User: Which surface of large ribosomal subunit protein uL24, from Aeromonas hydrophila subsp. hydrophila, does this 69-residue minibinder cover?

Target: MAAKIRREDEVIVLTGKDKGKRGKVTQVLIAKGKVIVEGINQVKKHQKPVPALGQAGGIVTKEAPIDVSNVALFNSATGKADRVGFRIEDGKKVRFFKSTGELVK

Starting binder: SDDEDMARLRRLAQDIIRYVERGDEARAAAAVDQIKAMGVDPYVRDDVLQVPRSLGTPIGRRLVRRLKA

Reply: It covers the target's N-terminal loop, from M1 to R7, and a neighbouring patch from V28 to G33, with F86 and K93 at the edge. All structures and binding outcomes here are computed predictions, not measurements. Each round makes substitutions in the parent, the best binder so far.

User: Would R10Y+D47E strengthen the binder's grip?

Reply: No, the predicted grip weakens. In the parent, R10 hydrogen-bonds to the backbone of target K32, while D47 forms a salt bridge with target R7. The variant has no reliable placement, and neither substitution can be blamed alone.

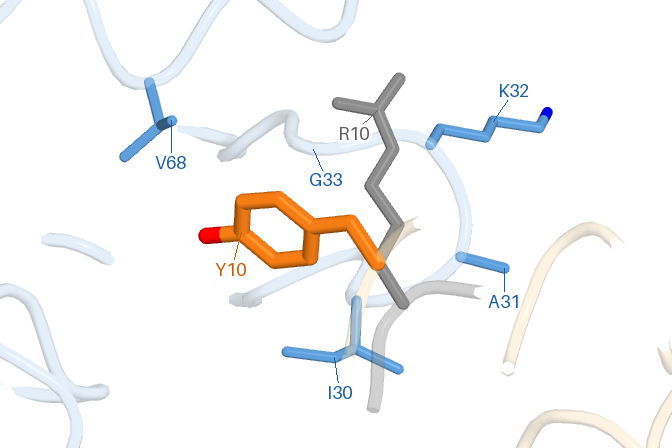
R10Y beside target I30, A31, K32, G33 and V68, with the old side chain gray, the new one orange and target residues blue. The close-ups each come from a single predicted structure, whose polar contacts are dashed; the discussion ignores those that don't recur across predictions.

User: Does Q14T push affinity up or down?

Reply: Down, as modelled. Q14, in the binder's first helix, rests against target A31 and hydrogen-bonds to its backbone. The variant's position is uncertain, but threonine may be too short for that bond, and it suits helices less well.

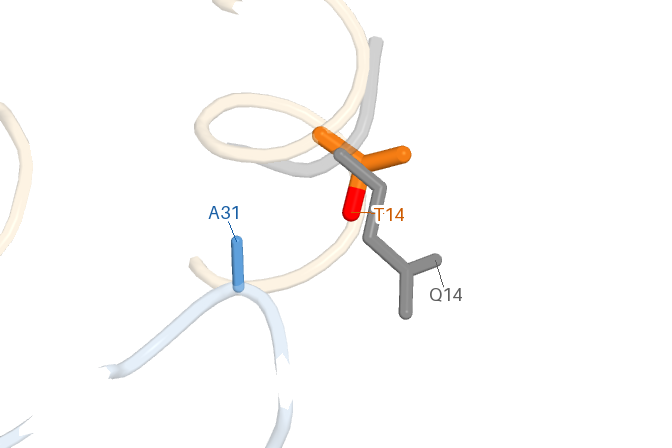
Q14T beside target A31.

User: Any binding penalty from D3W+V40Y?

Reply: Yes, a penalty is predicted. Binder D3 pairs with target K4, and binder loop residue V40 touches target M1. No dependable complex emerges afterwards; lost charge pairing or a crowded loop could each contribute.

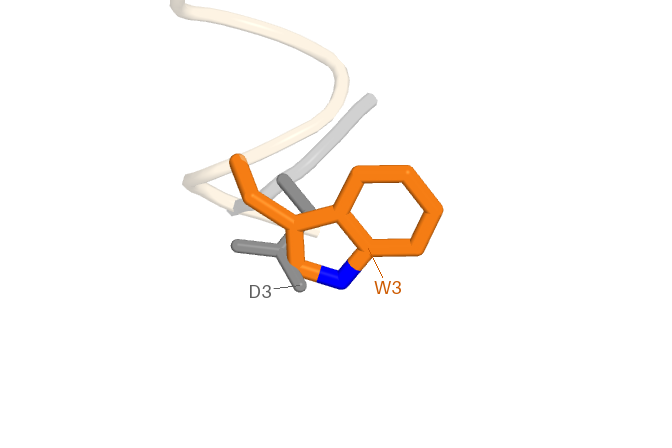
D3W, with the old binder laid onto the new pose and no target residue close enough to draw.

User: Would D15N tighten the hold on the target?

Reply: Yes, predicted binding is far stronger, and this becomes the parent. Neither residue makes steady target contact from this first-helix position. Binder V44 gains contact with target A2, but that hardly explains so large a change.

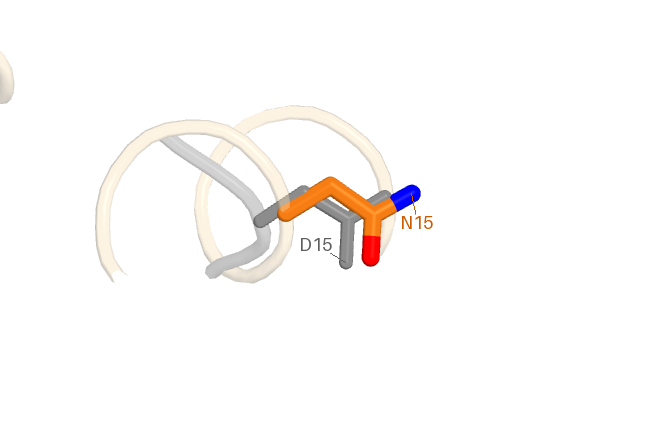
D15N, with no target residue close enough to draw.

User: Which way does D41Y move affinity?

Reply: Far down, in the prediction. Binder loop residue D41 touches target A2 and shares a backbone hydrogen bond with target M1. The tyrosine variant cannot be placed reliably. Aspartate often caps the start of a helix, so it may help hold this backbone in position.

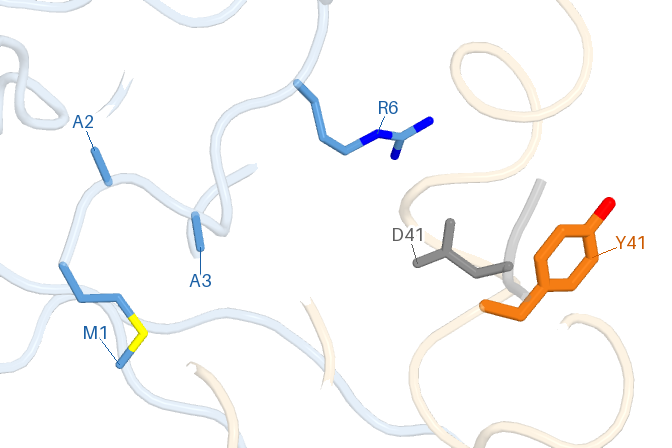
D41Y beside target M1, A2, A3 and R6.

User: Does V44T cost any binding?

Reply: No cost is predicted, and no bonus either, so the parent stays. V44, in the binder's third helix, sits against target A2 and A3, whereas threonine only grazes target A3 and I30. A new hydrogen bond from binder Q50 to target Q27 may offset the looser packing.

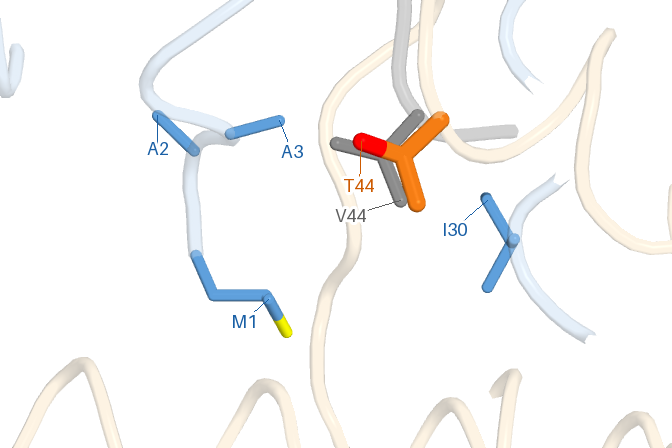
V44T beside target M1, A2, A3 and I30.

User: Would M6Y give a firmer grip?

Reply: No, the modelled grip is much weaker. M6, in the binder's first helix, touches target M1 and A3; tyrosine keeps only A3. Target M1 also loses its contact with binder V40 and its backbone bond to binder D41, suggesting that the rigid ring dislodges it.

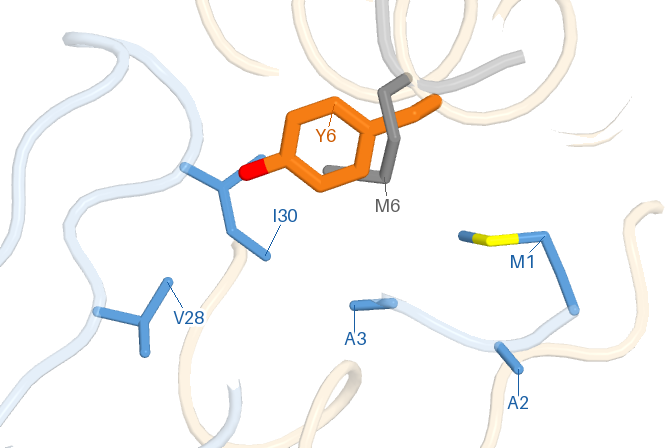
M6Y beside target M1, A2, A3, V28 and I30.

User: Is affinity higher or lower with D3Y?

Reply: Much lower, by prediction. Tyrosine cannot keep the salt bridge between the binder's first helix and target K4, and no trustworthy arrangement emerges. A negative charge probably suits this spot beside the lysine.

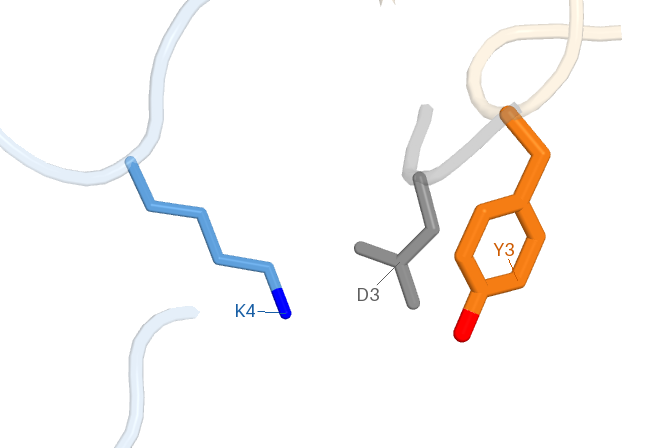
D3Y beside target K4.

User: Is there a penalty for V40L+V44Q?

Reply: Probably, though the prediction leaves doubt. Leucine keeps valine's contact with target M1, and glutamine reaches M1 as well as target A2 and A3. However, binder D2 loses target F86 and K93, and binder R10 loses target G33. Those losses may outweigh the gains, and the parent stays.

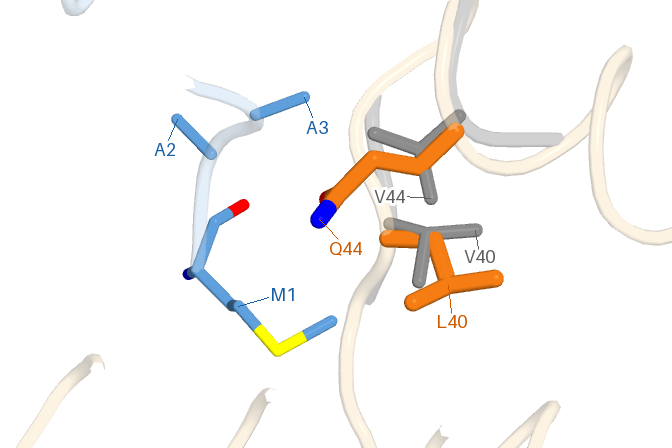
V40L+V44Q beside target M1, A2 and A3.

User: Would I17F+D47E strengthen binding?

Reply: No, computed binding weakens greatly. Binder I17 only brushes target A31, while binder D47, in the third helix, pairs with target R7 and lies against V28 and I30. The new contacts are uncertain. Both losing pairs containing D47E cast suspicion on the longer glutamate, but neither isolates it.

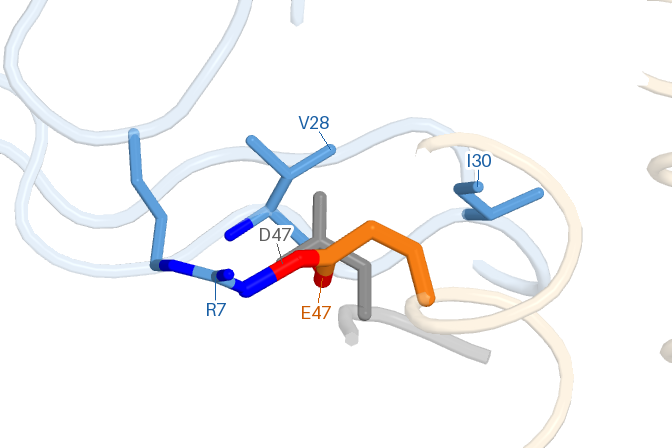
D47E beside target R7, V28 and I30.

User: Does A30E raise or lower affinity?

Reply: It lowers predicted affinity sharply. This position in the binder's second helix has no steady target contact before or after. Elsewhere, contacts with target F86, G33 and A2 drop away while binder Q50 gains target Q27. The effect seems indirect, and its cause is unclear.

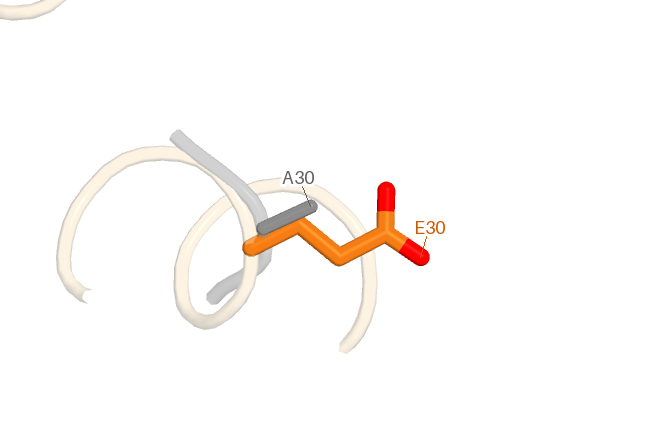
A30E, with no target residue close enough to draw.

User: Any cost to binding from V40F?

Reply: Yes, a large one is expected. Binder V40 nestles against target M1, while the phenylalanine variant finds no convincing placement. Together with the round containing V40Y, this suggests that the loop accommodates an aromatic ring poorly.

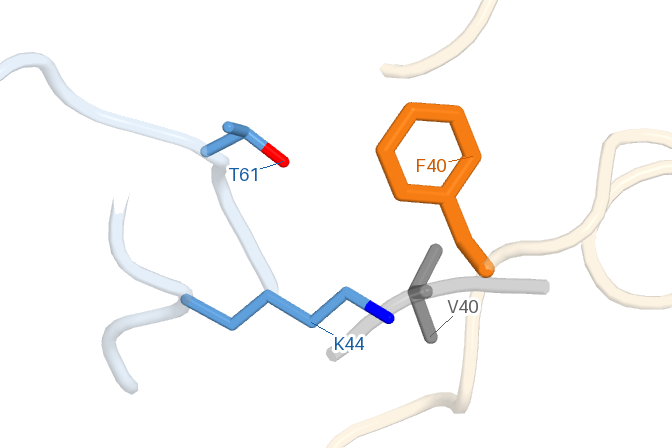
V40F with target K44 and T61, the old binder laid onto the new pose.

User: Would E21G+V40L improve the grip?

Reply: Yes, the predicted grip improves, and both substitutions join the parent. Binder position 21 has no steady target contact either way, and leucine touches target M1 as valine does. Leucine may fit methionine more snugly, but it also appears in the probably weaker V40L+V44Q, so the credit belongs to the pair.

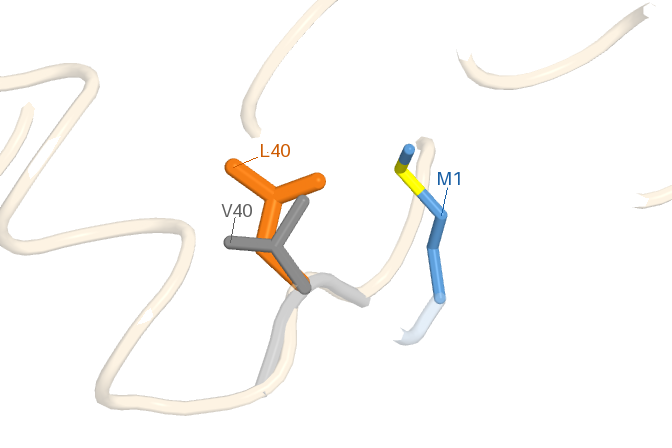
V40L beside target M1.

User: Does V44F send affinity up or down?

Reply: Far down, as computed. Binder V44 contacts target A2 and A3, whereas phenylalanine lies against target R6 and I30. Binder D3 picks up target M1 and K4, but binder D5, M6 and L9 all lose M1. The ring apparently shifts the target's N-terminus out of its seat.

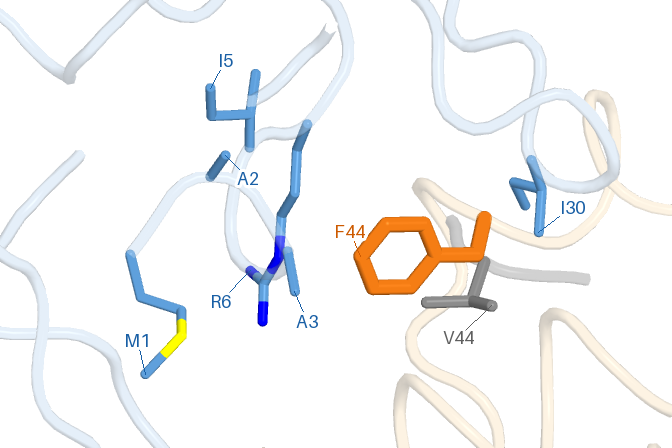
V44F beside target M1, A2, A3, I5, R6 and I30.

User: Does L9F+V51L carry a binding penalty?

Reply: Yes, a heavy predicted penalty. Binder L9 spans target M1 and I30, while binder V51 only skims I30. The variant's docking is unresolved. Both replacements are bigger, so crowding is plausible, though their effects cannot be separated.

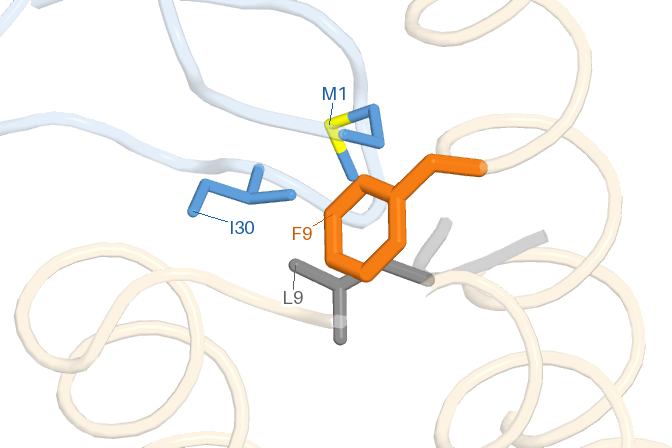
L9F beside target M1 and I30.

User: Would D41F make the binder hold tighter?

Reply: No, the modelled hold is far weaker. Binder D41 touches target M1 and A2 and bonds to the M1 backbone; with phenylalanine, no reliable interface appears. As with tyrosine, a ring seems a poor replacement for this small acidic loop residue.

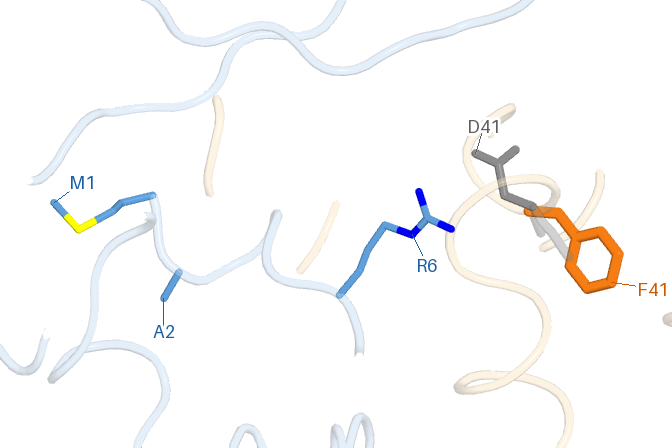
D41F beside target M1, A2 and R6.

User: In which direction does D2S push affinity?

Reply: Up, in the prediction, and the substitution is kept. Binder D2 touches target F86 and pairs with target K93, whereas serine only skims target A2, K4 and F86. Binder D3 gains a salt bridge to K4, so releasing one charge pair may let its neighbour settle better.

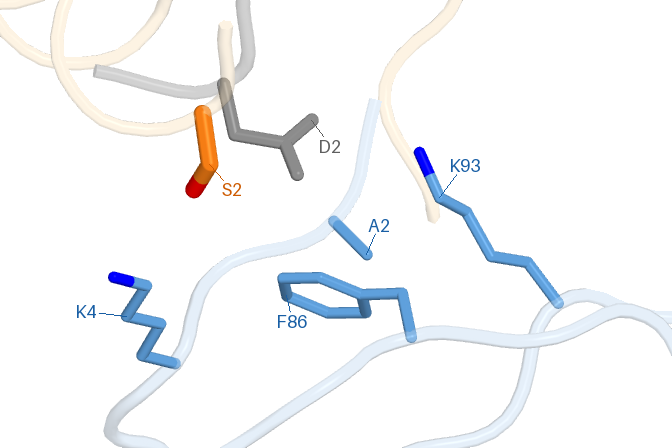
D2S beside target A2, K4, F86 and K93.

User: Which design comes out best overall?

Reply: The one carrying D2S+D15N+E21G+V40L, which has a confidently modelled interface and is predicted to bind far better than the start.

Its sequence: SSDEDMARLRRLAQNIIRYVGRGDEARAAAAVDQIKAMGLDPYVRDDVLQVPRSLGTPIGRRLVRRLKA

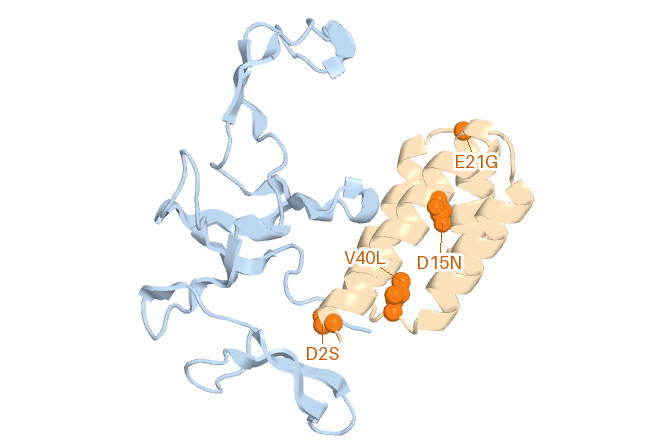
The whole final complex, with the target pale blue, the binder pale orange and side chains that differ from the start as orange spheres.

User: What does this target want from a binder?

Reply: The predictions favor a largely aliphatic cradle for target M1, built from binder M6, L9 and L40 with D5 alongside, and secured by backbone hydrogen bonds from binder G39 and D41. Binder L9 and V48 cover target I30, and the small binder A13 meets target A31. The long polar side chains of binder R10 and Q14 reach the target backbone around A31 and K32.

They also favor acidic partners for the target's basic loop: binder D3 for target K4, D41 for R6 and D47 for R7. Binder position 44 does best when compact, as valine or threonine, and position 2 prefers serine to aspartate. Away from the contacts, binder N15 is favored and E30 disfavored, for unclear reasons.

The main thing to avoid is new aromatic bulk around the target's N-terminus. Binder Y43 does sit against target R6, but rings introduced singly at binder positions 3, 6, 40, 41 and 44 all greatly weaken predicted binding.